How can a binder grip a surface where a few greasy side chains lie among charged groups and stretches of loop backbone? It has to cover the nonpolar atoms while finding partners for the polar ones it takes out of water. That is the problem posed by this site on a helix-turn-helix domain-containing protein from Actinomycetes, and the binder facing it is a 126-residue nanobody.

The target sequence: MQEQPNEVQGTRYSPTSIRATWDGTGSVEDASRALGFSRAKGYDLARRGEFPCRVLRIGRSTRVVTASLLRVLESGEPEYNSARS

The starting nanobody: EVQLLESGGGLVQPGGSLRLSCAASGFDFDFYNMSWVRQAPGKGPEWVSGINGDGSSTYYADSVQGRFTISRDNSKNTLYLQMNSLRAEDTAVYYCARSRPGGGRSIRNIGNLLSRGQGTLVTVSS

All structures and binding outcomes here are computed, not measured. Residues are numbered sequentially along each chain, not by an antibody scheme.

At the start, all three binding loops meet the target. In CDR1, Phe31 rests against the target's Phe37, Pro52, Val72 and Pro78, while Asp28 and Tyr32 form hydrogen bonds. In CDR2, Asn52 and Asp54 bond to the target's Gly36 and Ser38, respectively. In CDR3, Arg100 reaches the target's Glu74, and Pro101 and Gly102 meet its Leu35.

## Trial 1: Position 28

What does Asp28→Thr do to binding? Predicted binding is essentially unaltered. Aspartate lies against the target's Tyr80 and hydrogen-bonds to it, whereas threonine only grazes it. That contact seems to contribute little, and with nothing gained, Asp28 stays.

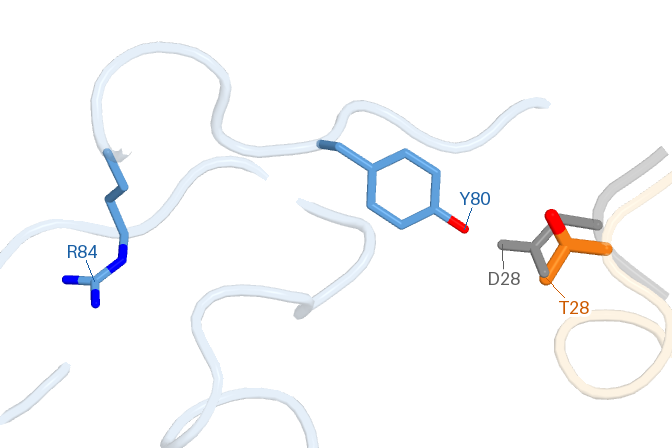
Asp28→Thr beside the target's Tyr80 and Arg84, with the old side chain gray, the new one orange and target residues blue. Dashes in these pictures mark polar contacts in a single prediction; only those that persist from model to model count as bonds in the text.

## Trial 2: Position 32

Is binding stronger or weaker with Tyr32→Arg? Weaker, by prediction. Tyrosine hydrogen-bonds to the backbone of the target's Gly76, but the arginine variant cannot be placed reliably. A flexible, charged donor may be a poor substitute for a hydroxyl held on a rigid ring, and Tyr32 is kept.

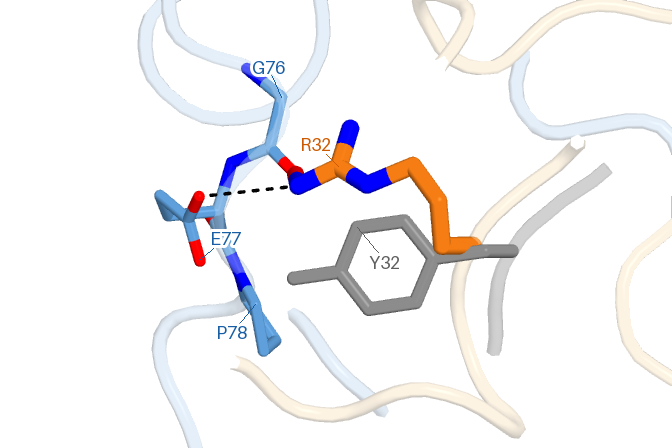
Tyr32→Arg near the target's Gly76, Glu77 and Pro78.

## Trial 3: Position 32

What follows from Tyr32→Lys? Reduced binding is predicted. Again, no dependable arrangement replaces the one in which tyrosine bonds to the target's Gly76. Neither positive side chain helps despite the target's nearby Glu77, which suggests that shape matters more here than opposite charge. Tyr32 remains.

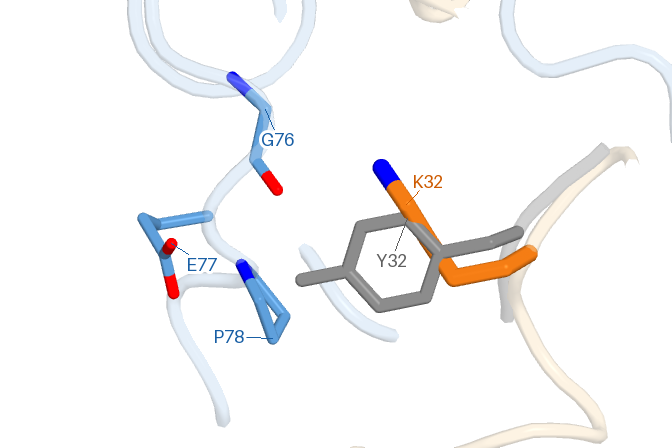
Tyr32→Lys, laid onto the earlier design's pose, with the target's Gly76, Glu77 and Pro78.

## Trial 4: Position 31

Does Phe31→Asn compromise binding relative to the best design so far? Yes, it is predicted to. Phenylalanine nestles among the target's Phe37, Pro52, Val72 and Pro78, while the variant's placement is uncertain. Small, polar asparagine probably cannot cover this hydrophobic patch, so Phe31 stays.

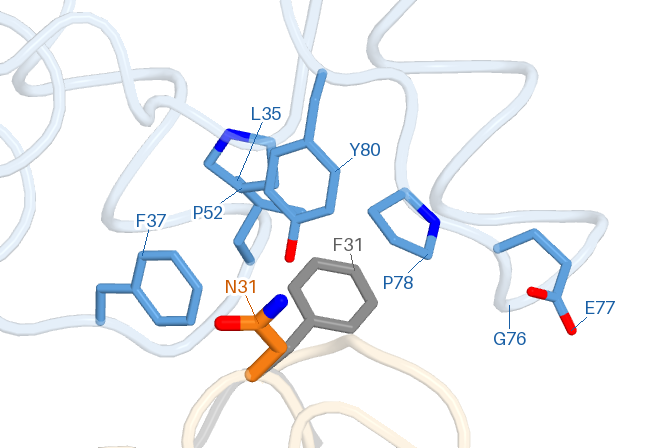
Phe31→Asn, laid onto the earlier design's pose, with target residues including Leu35, Phe37, Pro52 and Pro78.

## Trial 5: Position 56

How does Ser56→Pro affect binding? Modelled binding is about the same. This CDR2 serine only brushes the target's Ser38, and proline makes no lasting contact. There appears to be little to lose at this edge of the interface, and Ser56 is retained.

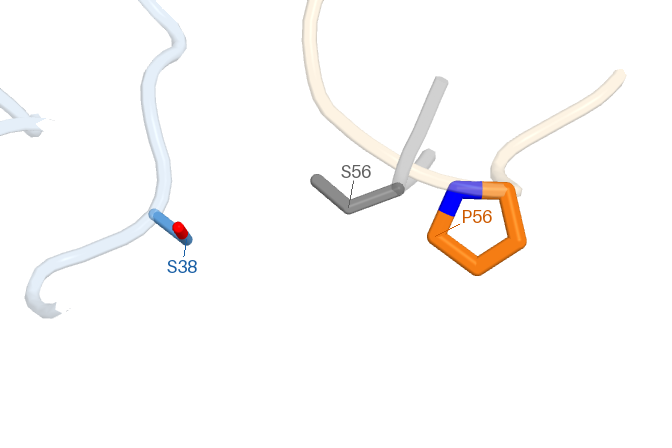
Ser56→Pro near the target's Ser38.

## Trial 6: Position 103

Stronger or weaker: which describes binding with Gly103→Glu? Stronger, in the prediction. This CDR3 glycine skims the target from Arg33 to Gly36. Glutamate leans against the target's Tyr13, and its backbone hydrogen-bonds to that of Ala34. Elsewhere, the binder's Tyr32 settles against the target's Gly76. A side chain here plausibly adds contact surface while steadying a flexible loop. Glu103 is carried forward.

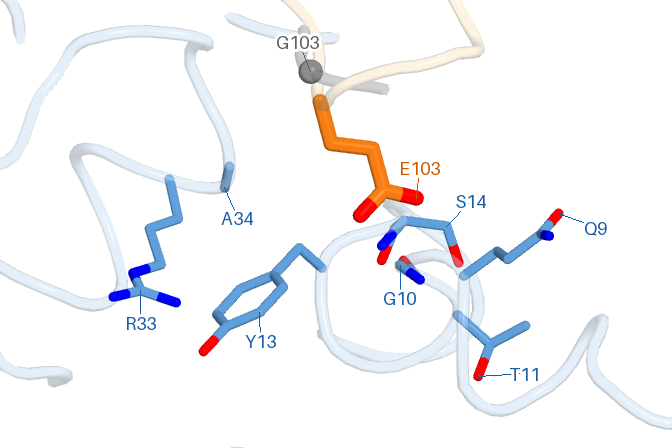
Gly103→Glu among target residues including Gly10, Tyr13, Arg33 and Ala34.

## Trial 7: Position 101

What is the consequence of Pro101→Met? Computed binding is reduced. Proline contacts the target's Leu35, and methionine extends beyond it to Phe37, Pro52, Val72 and Pro78. The binder's Arg98 also gains a salt bridge to the target's Glu77.

However, the binder's Phe31 already uses that hydrophobic patch. It now trades the target's Val72 for Leu45, and Tyr32 loses its close fit against the target's Gly76. Methionine may be crowding its own neighbours, and Pro101 stays.

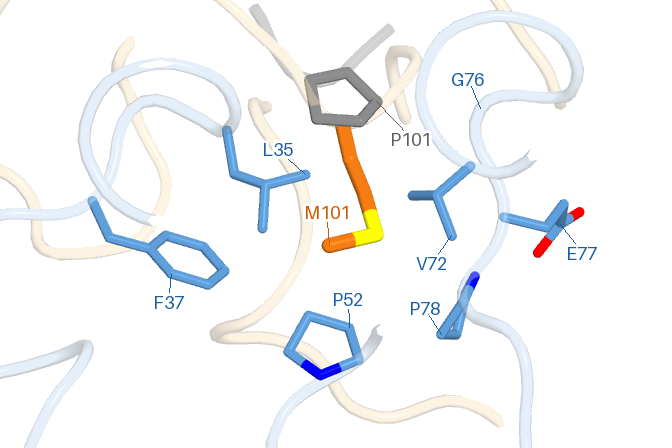
Pro101→Met with target residues including Leu35, Phe37, Pro52, Val72 and Pro78.

## Trial 8: Position 30

Does Asp30→Ser cost any binding? No, it is predicted to match the best design so far. The CDR1 aspartate's salt bridge to the target's Lys41 gives way to a backbone hydrogen bond with the same lysine. Either the new bond compensates or the charge pair is worth little, as is common near water. Asp30 is kept.

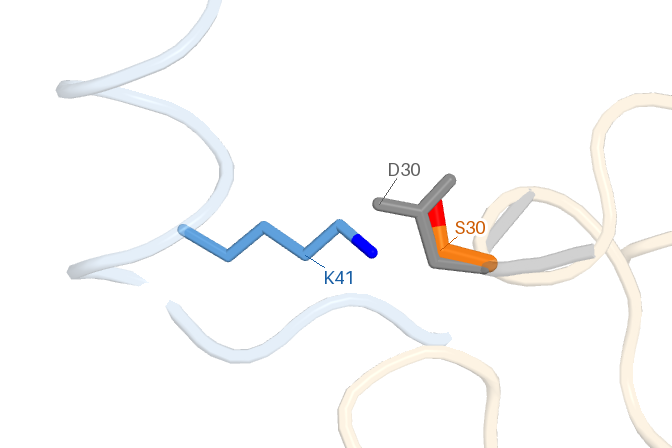
Asp30→Ser beside the target's Lys41.

## Trial 9: Position 53

What effect does Gly53→Ser have? A favourable one: predicted binding improves. Glycine in CDR2 scarcely reaches the target's Gly36, whereas serine fits against Phe37 and hydrogen-bonds to Lys41. A small side chain with a hydroxyl seems well suited to a spot bordered by both a ring and a charge. Ser53 joins Glu103 in the best design so far.

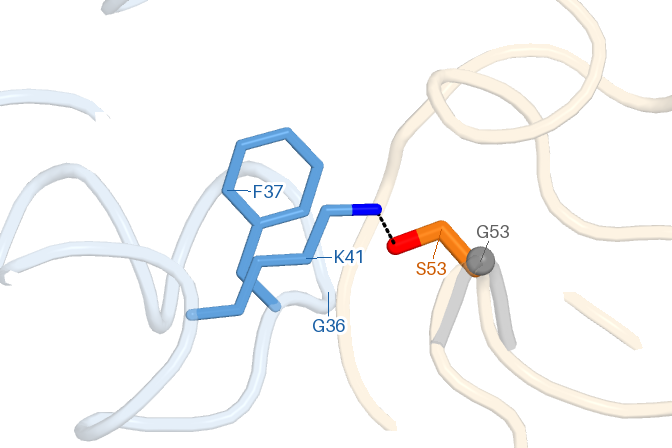
Gly53→Ser with the target's Gly36, Phe37 and Lys41.

## Trial 10: Position 105

Does Arg105→Asn make binding stronger or weaker? Far weaker, as modelled. Arginine has only a glancing contact with the target's Glu7. Asparagine bonds to the backbone of the target's Leu73, and the nanobody shifts. Although Phe31 gains contact with the target's Leu35, CDR2 loosens: Asn52 and Asp54 lose hydrogen bonds to the target's Gly36 and Ser38, and Ser53 leaves its Phe37. The new bond apparently comes at the expense of the wider fit. Arg105 stays.

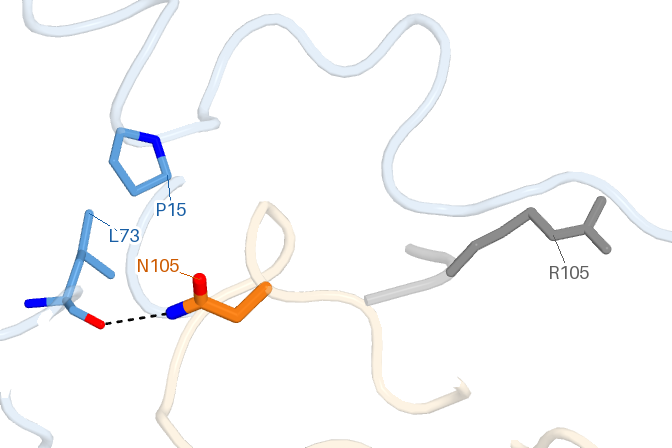
Arg105→Asn, with the old binder laid onto the new pose, near the target's Pro15 and Leu73.

## Trial 11: Position 98

What does Arg98→Ser mean for binding? A reduction is predicted. Neither residue holds a steady contact with the target, so the contacts do not explain this result. Arg98 is retained.

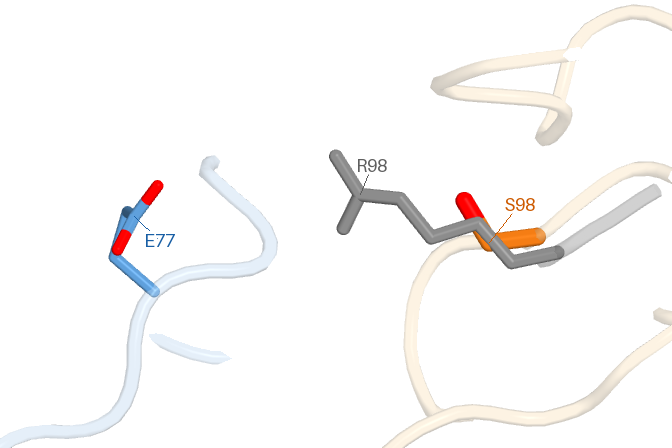
Arg98→Ser near the target's Glu77.

## Trial 12: Position 56

Does Ser56→Thr compromise binding? No, computed binding is about level with the best design so far. Both residues just brush the target's Ser38. Together with the proline result, this suggests a tolerant position, and Ser56 stays.

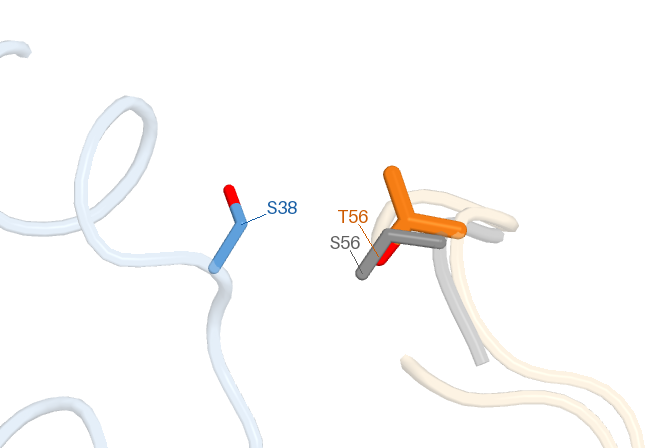
Ser56→Thr near the target's Ser38.

## Trial 13: Position 100

How does binding respond to Arg100→Leu? It is predicted to suffer greatly. Arginine hydrogen-bonds to the backbone of the target's Glu74, near the end of a helix, where carbonyl oxygens often lack partners. Leucine's side chain cannot donate such a bond, and the variant finds no trustworthy placement. Arg100 is kept.

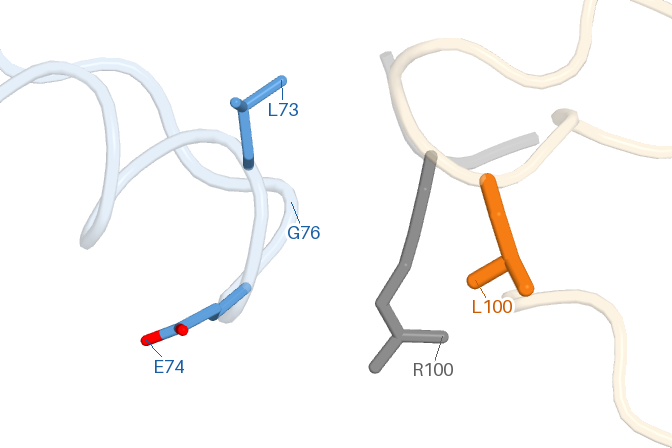
Arg100→Leu, laid onto the earlier design's pose, with the target's Leu73, Glu74 and Gly76.

## Trial 14: Position 100

Is binding stronger or weaker with Arg100→Asn? Far weaker, by prediction, and how this variant sits is also unclear. Asparagine can donate hydrogen bonds, so polarity alone seems insufficient. Engaging the target's Glu74 backbone probably takes arginine's reach, its positive charge or both. Arg100 remains.

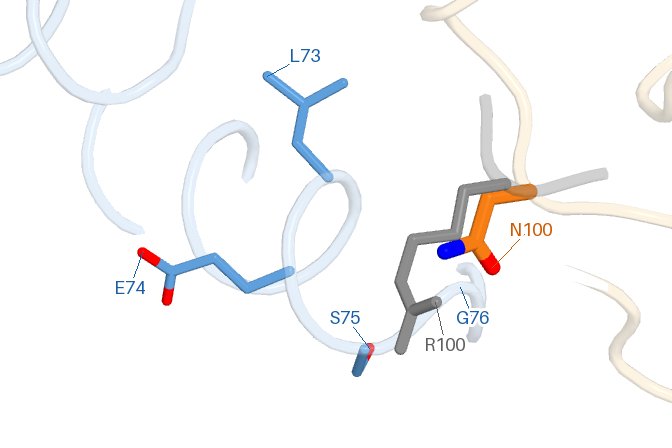
Arg100→Asn with the target's Leu73, Glu74, Ser75 and Gly76.

## Trial 15: Position 104

What comes of Gly104→Leu? Greatly enhanced binding is predicted. Glycine has no persistent target contact, while leucine lies over the target's Gly36, whose lack of a side chain leaves the backbone open to covering.

The binder's Tyr32 gains a hydrogen bond and Arg98 a salt bridge, both to the target's Glu77, and Ser53 presses against its Lys41. In exchange, Asn52 loses its bond to the target's Gly36, and Pro101 leaves its Leu35. The benefit may therefore reflect a resettling of the loops as well as leucine's own contact. Leu104 is carried forward with Ser53 and Glu103.

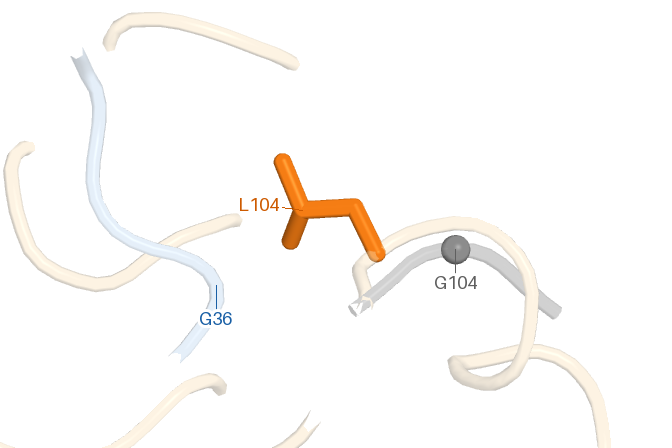
Gly104→Leu beside the target's Gly36.

## Trial 16: Position 101

With Leu104 present, does Pro101→Met compromise binding? Yes, severely, according to the prediction. Proline now rests on the target's Gly76. Methionine spreads across Pro52, Val72, Gly76, Glu77 and Pro78 and bonds backbone to backbone with Gly76.

The nanobody moves, and its Arg100 gains contacts with the target's Leu73 and Gly76. But Phe31 again trades the target's Val72 for Leu45, Tyr32 loses its bond to the target's Gly76, and Ser53 parts from its Phe37. In both settings, methionine seems to displace contacts more useful than its own. Pro101 stays.

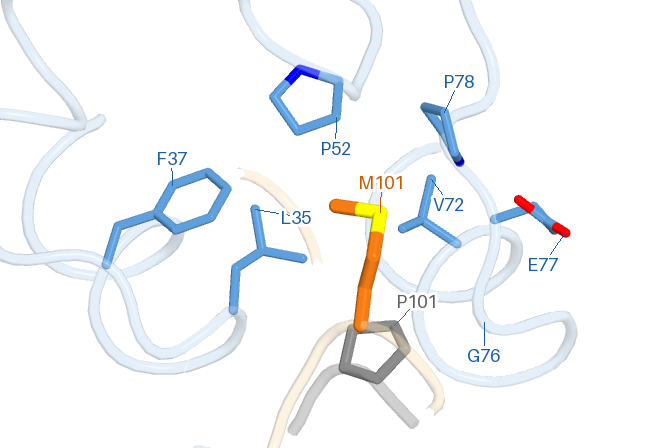
Pro101→Met with target residues including Pro52, Val72, Gly76, Glu77 and Pro78.

## Trial 17: Position 103

What does Glu103→Leu do to binding? Modelled binding suffers. Glutamate lies against the target's Gly10 and Tyr13 and shares a backbone hydrogen bond with Ala34, but leucine keeps only the Tyr13 contact. The binder also loses the backbone bond from Gly102 to the target's Gly36, along with the packing of Ser53 and Arg105 against the target's Lys41 and Gly10, respectively. Glutamate appears to position the loop in a way that bulk alone does not, and Glu103 is kept.

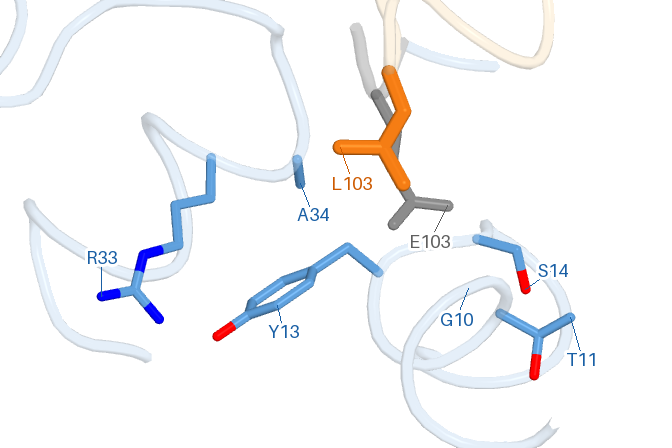
Glu103→Leu among target residues including Gly10, Tyr13, Arg33 and Ala34.

## The resulting design

The best design overall carries Gly53→Ser + Gly103→Glu + Gly104→Leu. It is predicted to bind far better than the starting nanobody, and its interface is modelled with confidence.

Its sequence: EVQLLESGGGLVQPGGSLRLSCAASGFDFDFYNMSWVRQAPGKGPEWVSGINSDGSSTYYADSVQGRFTISRDNSKNTLYLQMNSLRAEDTAVYYCARSRPGELRSIRNIGNLLSRGQGTLVTVSS

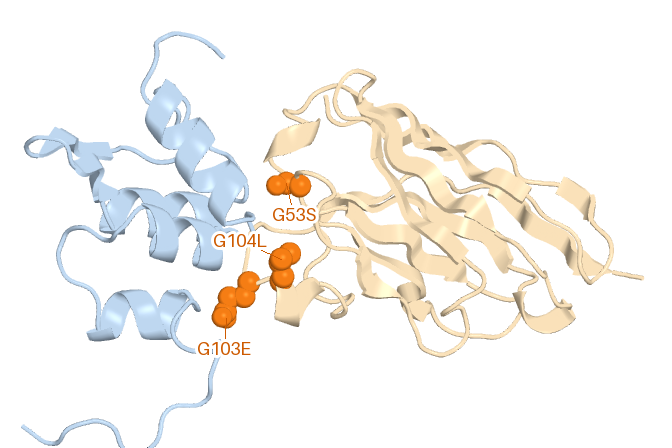
The final complex, with the target pale blue, the binder pale orange and the side chains from Gly53→Ser + Gly103→Glu + Gly104→Leu as orange spheres.

## What this target wants

The predictions favour a binder with a large nonpolar ring at position 31, over the target's Phe37, Pro52, Val72 and Pro78. Around it, they favour tyrosine at 32 and arginine at 100, which bond to the target's backbone at Gly76 and Glu74. Arginine is also preferred at 98 and 105, where it ends up meeting the target's Glu77 and Gly10.

The predicted gains come from giving side chains to glycines that make little contact: a small hydroxyl at 53 for the target's Phe37 and Lys41, glutamate at 103 beside its Tyr13, and hydrophobic leucine at 104 over its Gly36. Binder positions 28, 30 and 56 tolerate the replacements tried, without benefit.

The predictions argue against a small polar residue at 31, flexible positive side chains at 32, and shorter, neutral residues in place of the arginines at 98, 100 and 105. At 101, they favour compact proline over methionine, which reaches into the patch that Phe31 already covers.